Varying an antibody against a DUF3168 protein

The starting design was an antibody Fv that sat against a mostly helical face of a DUF3168 domain-containing protein from Gammaproteobacteria. All structures and binding outcomes here are predictions from modelled interfaces, not measurements.

Target: MIENSIRKKALASQALMALIGDNFHLTENHNSKDNYIFLTVIDDETPIEIHLENNQSEAFVQFDCYSKLPANAKAIAKQIEVTFNKKGFTDTHVNVQLALKQRRIPDFDTDSKLYRESYEYIFYYHNINNEV

Starting design: VH: QVQLVQSGAEVKKPGSSVKVSCKASGGTYILYLTSWVRQAPGQGLEYLGYIIPAYGFANYNEKFKGRVTITADKSTSTAYMELSSLRSEDTAVYYCARLNIDDESPEYGELVWGQGTMVTVSS VL: DVVMTQSPLSLPVTLGQPASISCRSSQSLDDDVPPPTLNWFQQRPGQSPRRLIYKVSNRDSGVPDRFSGSGSGTDFTLKISRVEAEDVGVYYCMQNINIQWTFGQGTKLEIK

Modelled complex:
Amino acid sequence: MIENSIRKKALASQALMALIGDNFHLTENHNSKDNYIFLTVIDDETPIEIHLENNQSEAFVQFDCYSKLPANAKAIAKQIEVTFNKKGFTDTHVNVQLALKQRRIPDFDTDSKLYRESYEYIFYYHNINNEV
Amino acid sequence: QVQLVQSGAEVKKPGSSVKVSCKASGGTYILYLTSWVRQAPGQGLEYLGYIIPAYGFANYNEKFKGRVTITADKSTSTAYMELSSLRSEDTAVYYCARLNIDDESPEYGELVWGQGTMVTVSS
Amino acid sequence: DVVMTQSPLSLPVTLGQPASISCRSSQSLDDDVPPPTLNWFQQRPGQSPRRLIYKVSNRDSGVPDRFSGSGSGTDFTLKISRVEAEDVGVYYCMQNINIQWTFGQGTKLEIK
Repeated sequence: MIENSIRKKALASQALMALIGDNFHLTENHNSKDNYIFLTVIDDETPIEIHLENNQSEAFVQFDCYSKLPANAKAIAKQIEVTFNKKGFTDTHVNVQLALKQRRIPDFDTDSKLYRESYEYIFYYHNINNEV
Repeated sequence: QVQLVQSGAEVKKPGSSVKVSCKASGGTYILYLTSWVRQAPGQGLEYLGYIIPAYGFANYNEKFKGRVTITADKSTSTAYMELSSLRSEDTAVYYCARLNIDDESPEYGELVWGQGTMVTVSS
Repeated sequence: DVVMTQSPLSLPVTLGQPASISCRSSQSLDDDVPPPTLNWFQQRPGQSPRRLIYKVSNRDSGVPDRFSGSGSGTDFTLKISRVEAEDVGVYYCMQNINIQWTFGQGTKLEIK
């Protein structure tokens, strides 16, 4: 799934790893660690065109960046932007041609334990299917 | 070609504090971390912690029980390590090391060491 | 806590002969996340440490090709194909999972 490749790419950043370690979560198994990211896939579609094979996908994802300090939450979100915005990458599972930051998600969380910086991205990609 | 120059040797009494500086010159990149490592005479290397000056984010080896504080002054390109409640076993050479963590930099992943600062704790 | 264990701790070697230093991690360093972070350092007498190898097998800039690193999981090796007089010093393995640097005890390489 695209989210596993996004996570792997993010944690290859030494700057991001220094801020959050391996605390990049893909499930709602929330824990109270100081710095972390939660990634949600909002929508994942493969548009079909009359003259093309069905191999192009678009994913809307939300990065929720958490910290006990607001400056750190913003630093984490900035490193996500450095890693993905207006960029692509390839691994053994996907080719991401381009990812674009879309908008900031307003914070309505009434739990005041952690600060949150949330951003929506669109990822344009296709799956790489290898035999074996 | 970043060079790291540390402050001079210090002799301290037990129970006091020491603050070692590490000044960078020759570099132009913005996103790096500075780590601190010590080496007691005849012993191996021991990690103390790091700071990312651009974010003011520091992280520490838990072994030091809150005795270590790492700070930075971006305007002077200088990092500092302060160790409090000194004991004779804190006698060591203290090194700083700078790692380029900016993955858009041609110098990404470069690691440079300071010359070391001898801290002697004795009565 | 990750513990790094080196062997041997003392390594006398004849000039021109190969040398091999082992490093064992108490936890596996293989993963998809974060990338493998096993490094090797050299410290010559009276000098600051110098990184030789990063990410298990990549030589740092200016490191002679007689140095090579290998391994996976919990077991890693630094090899020197032909020891030269300038290779005298202490060698450390280090892991930096989550940027928490953990060094091995060191291996003192000396010429017989």

Numbering runs sequentially along each chain. Heavy-chain Y50, I52, Y55 and F57 gathered around target A18 and L19, with Y50 hydrogen bonding to the A18 backbone and Y55 to target Q79. Heavy-chain I101 and Y108 met target Q14, while heavy-chain E104 formed a salt bridge with target K87. Light-chain P34, P35, N98 and I99 touched the target between A12 and D22. Each mutant was compared with its parent, the best design up to that point.

The first mutant, heavy-chain F57->I/E104->D, gave a large predicted loss. In the parent, F57 lay against target L19 and E104 paired with target K87. The mutant could not be placed reliably, and the damage may have come from the missing ring, the shorter acid or both.

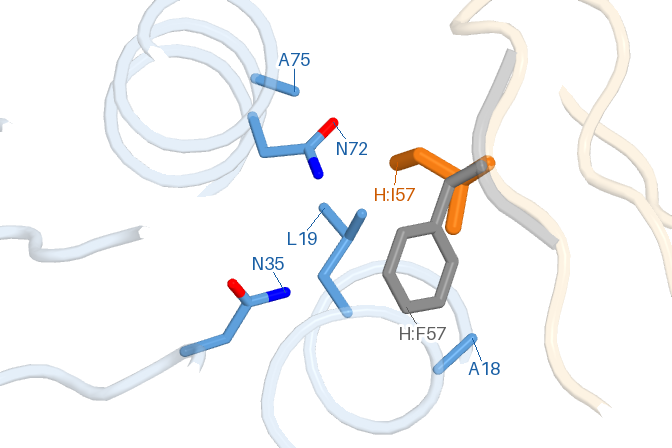
Heavy-chain F57->I laid onto the parent's pose near target L19 and N72, with the old side chain gray, the new one orange and target residues blue. The close-ups each come from a single predicted structure, whose polar contacts are dashed; the description keeps to bonds found in a majority of the models.

With heavy-chain Y55->W/F57->V, the modelled interaction got weaker. Both original rings had touched target L19, and Y55 also reached target A75 and Q79. Tryptophan lacks tyrosine's hydroxyl and valine offers less surface than phenylalanine, but the new contacts were uncertain and neither change could be singled out.

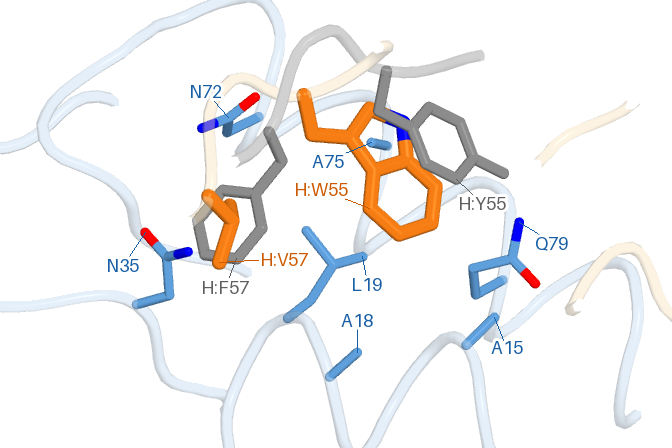
Heavy-chain Y55->W/F57->V beside target L19, A75 and Q79.

Heavy-chain Y108->F was expected to reduce affinity sharply. The tyrosine had rested on target Q14 and hydrogen bonded to it. No dependable pose emerged, but since phenylalanine lacks only the hydroxyl, that polar group probably mattered.

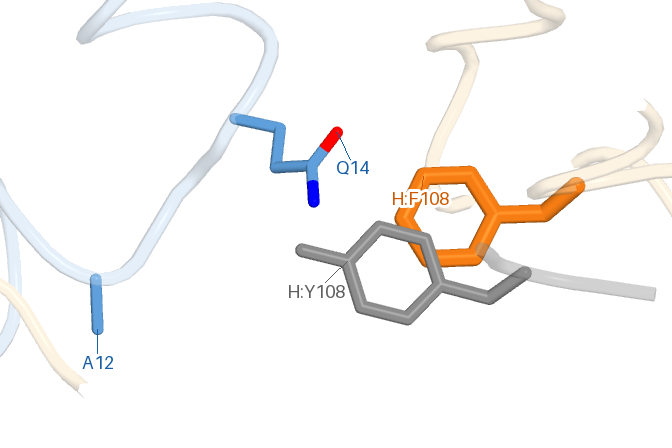
Heavy-chain Y108->F beside target A12 and Q14.

Heavy-chain I101->V/Y108->N also brought a large predicted loss. I101 had covered target Q14 and A15, sharing Q14 with Y108. The smaller replacements may have fallen short of this helix, though the model left their placement unresolved.

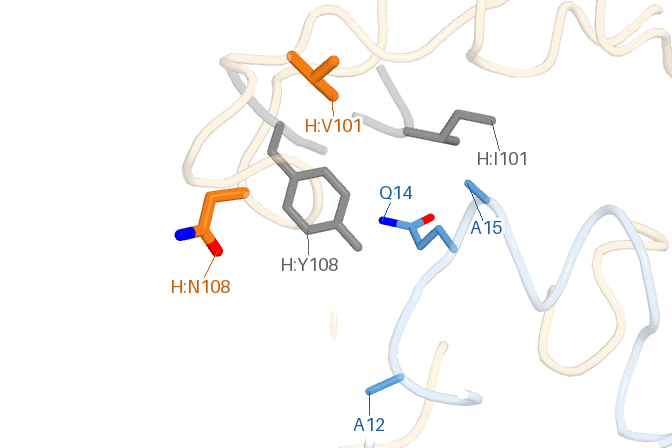
Heavy-chain I101->V/Y108->N laid onto the parent's pose near target Q14 and A15.

After heavy-chain F57->N, the modelled interaction was much weaker. Phenylalanine had given target L19 a hydrophobic partner, a role that a small polar amide would presumably fill poorly. The mutant had no clear binding arrangement.

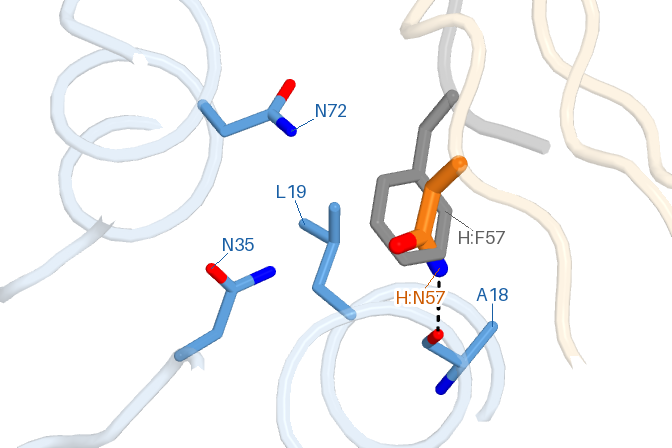
Heavy-chain F57->N near target L19 and N72.

For heavy-chain I52->Y, the prediction was a steep loss. Isoleucine had nestled against target A18 and L19. A tyrosine ring may have been too bulky there, although there was no trustworthy pose to confirm crowding.

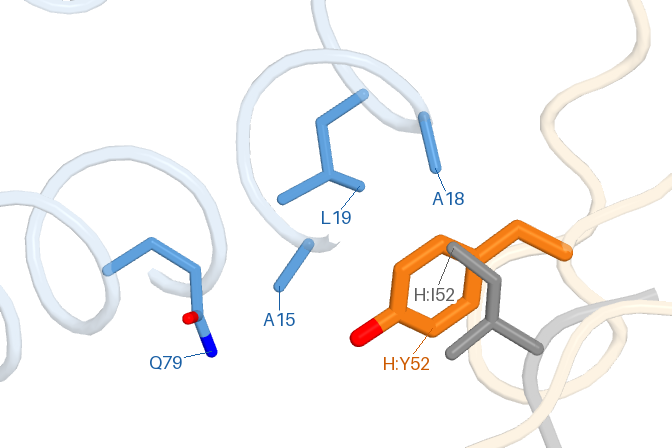
Heavy-chain I52->Y beside target A18 and L19.

Heavy-chain Y55->F greatly weakened the modelled interaction. Phenylalanine kept the ring that had met target L19 and A75, but had no hydroxyl to offer target Q79. Its contacts could not be established, yet the result suggested that hydrophobic packing alone was insufficient here.

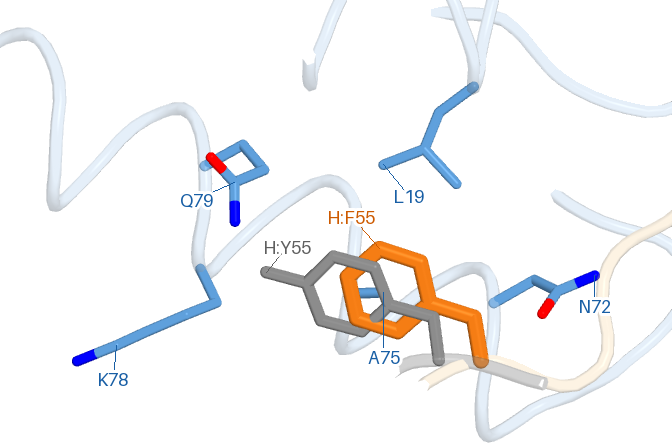
Heavy-chain Y55->F among target L19, A75 and Q79.

Pairing heavy-chain L33->P with light-chain V33->Q produced a large predicted loss. L33 had only grazed target A18, V33 had no consistent contact, and the mutant's position was uncertain, so contacts did not explain the result. Proline might have distorted the heavy-chain backbone, but it was not tested alone.

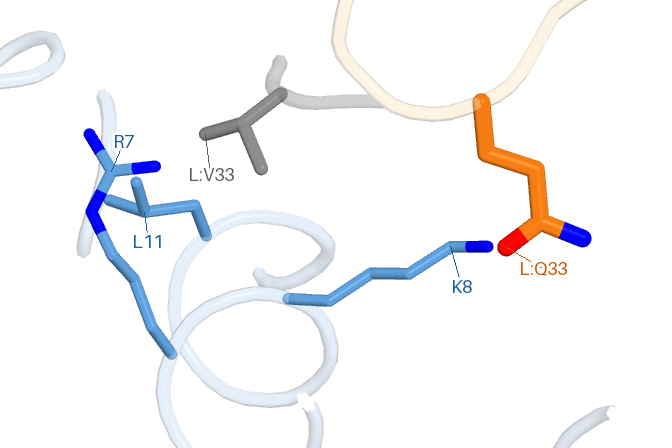
Light-chain V33->Q laid onto the parent's pose near target R7, K8 and L11.

Heavy-chain L31->Q/Y108->H was expected to reduce affinity substantially. L31 had merely brushed target A15 and Q79, whereas Y108 had engaged target Q14 directly. The earlier phenylalanine result made position 108 the likelier cause, though this double mutant yielded no reliable structure. The starting design remained the parent.

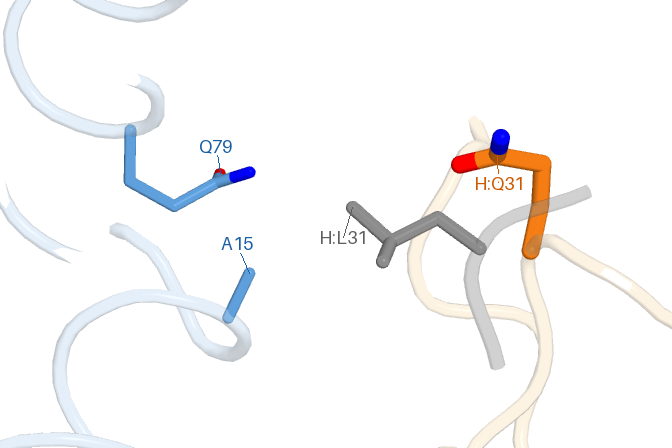
Heavy-chain L31->Q laid onto the parent's pose near target A15 and Q79.

Heavy-chain I30->S with light-chain P35->N gave a predicted gain. Position 30 made no lasting target contact before or after. P35 had leaned on target A12, while N35 only skimmed target L11 and A12. Elsewhere, light-chain P34 picked up target K8 and A12, heavy-chain Y108 gained a hydrogen bond to the target Q14 backbone, and light-chain N98 let go of target G21 and D22. The benefit may have come from this resettling, and could not be assigned to either change. Both were carried forward.

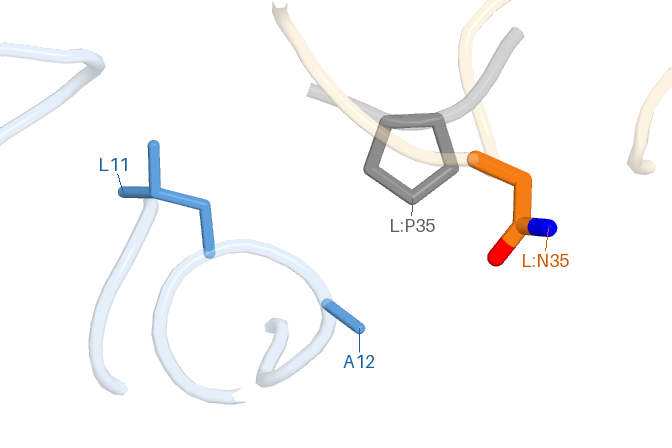
Light-chain P35->N beside target L11 and A12.

On this new parent, heavy-chain E104->D made the modelled interaction far weaker. Aspartate keeps the charge but is a carbon shorter, so the salt bridge to target K87 probably depended on glutamate's reach. The model could not settle on a placement for the mutant.

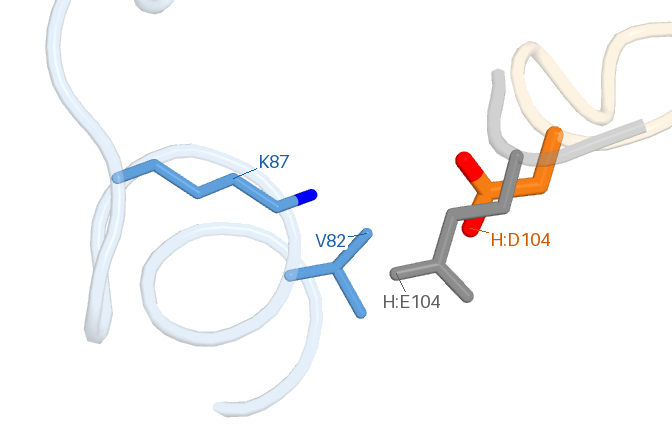
Heavy-chain E104->D near target V82 and K87.

Heavy-chain I101->L was expected to enhance affinity, and it was kept in the parent. Leucine covered target Q14 and A15 as isoleucine had, while light-chain I97 gained packing and a backbone-to-backbone hydrogen bond with target D22. Moving the side chain's branch point outward may have let the antibody seat more comfortably.

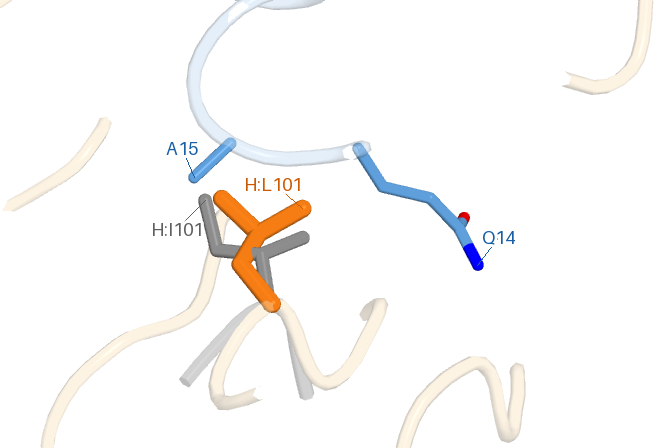
Heavy-chain I101->L beside target Q14 and A15.

A predicted loss followed from heavy-chain F57->V alone. Valine still touched target L19 and N72, as phenylalanine did in this parent, and light-chain D32 and I99 gained contact with target K8 and L19, respectively. These additions apparently did not make up for the ring's broader surface.

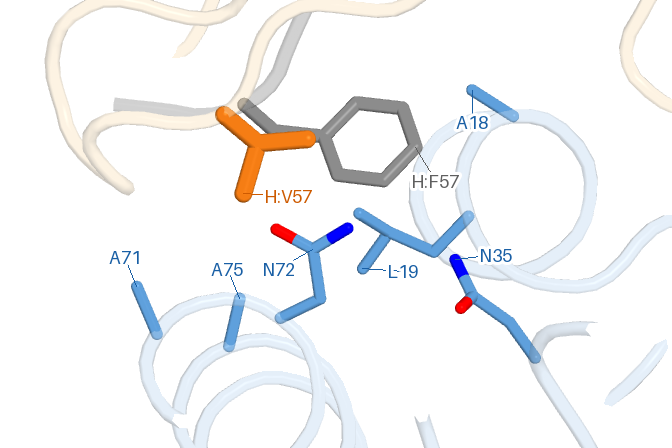
Heavy-chain F57->V near target L19, N35 and N72.

Heavy-chain F57->W/G109->S led to a large predicted loss. Tryptophan kept target L19 and N72, reached target N35 and hydrogen bonded to the target A18 backbone. Serine hydrogen bonded to target Q14, which glycine had hardly touched. The added contacts did not explain the outcome; strain from the bigger ring or the loss of glycine's flexibility might have outweighed them.

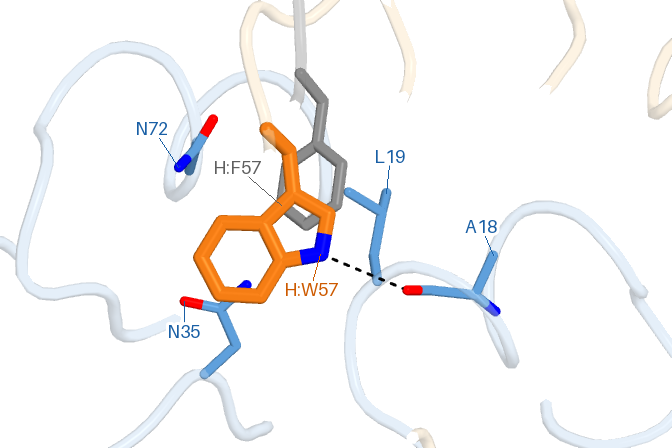
Heavy-chain F57->W among target A18, L19, N35 and N72.

The best design carried heavy-chain I30->S/I101->L and light-chain P35->N. It showed a large predicted gain over the start, with a confidently modelled interface.

Final design: VH: QVQLVQSGAEVKKPGSSVKVSCKASGGTYSLYLTSWVRQAPGQGLEYLGYIIPAYGFANYNEKFKGRVTITADKSTSTAYMELSSLRSEDTAVYYCARLNLDDESPEYGELVWGQGTMVTVSS VL: DVVMTQSPLSLPVTLGQPASISCRSSQSLDDDVPNPTLNWFQQRPGQSPRRLIYKVSNRDSGVPDRFSGSGSGTDFTLKISRVEAEDVGVYYCMQNINIQWTFGQGTKLEIK

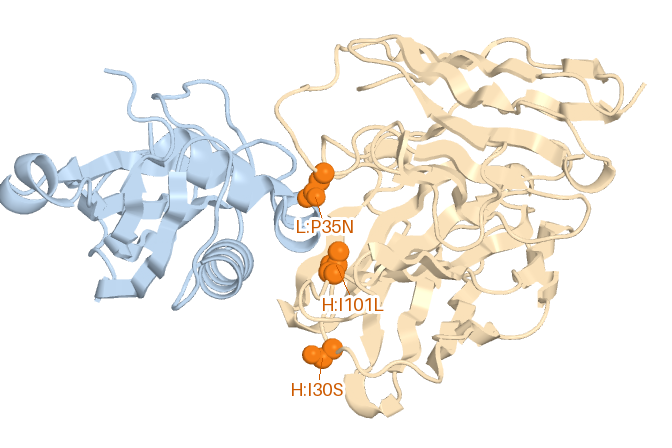
The whole final complex, with the target pale blue, the antibody pale orange and side chains that differ from the start as orange spheres.

Against this target, the predictions favor a hydrophobic cluster around target L19: heavy-chain isoleucine at 52, phenylalanine at 57, and tyrosine at 55, whose hydroxyl can reach target Q79. At target Q14 and A15, they favor heavy-chain leucine over isoleucine at 101, with tyrosine at 108 bonding to the Q14 backbone. Target K87 appears to need a full-length glutamate at heavy-chain 104.

The final model also engaged the target's backbone, through heavy-chain Y50 at A18, light-chain N35 at L11 and light-chain I97 at D22, though none of these positions was varied alone. On the heavy chain, the predictions argue against removing the hydroxyl at 55 or 108, shortening the acid at 104, putting a bulky ring at 52, or making 57 small or polar. They favor the right length and shape over simply adding contacts.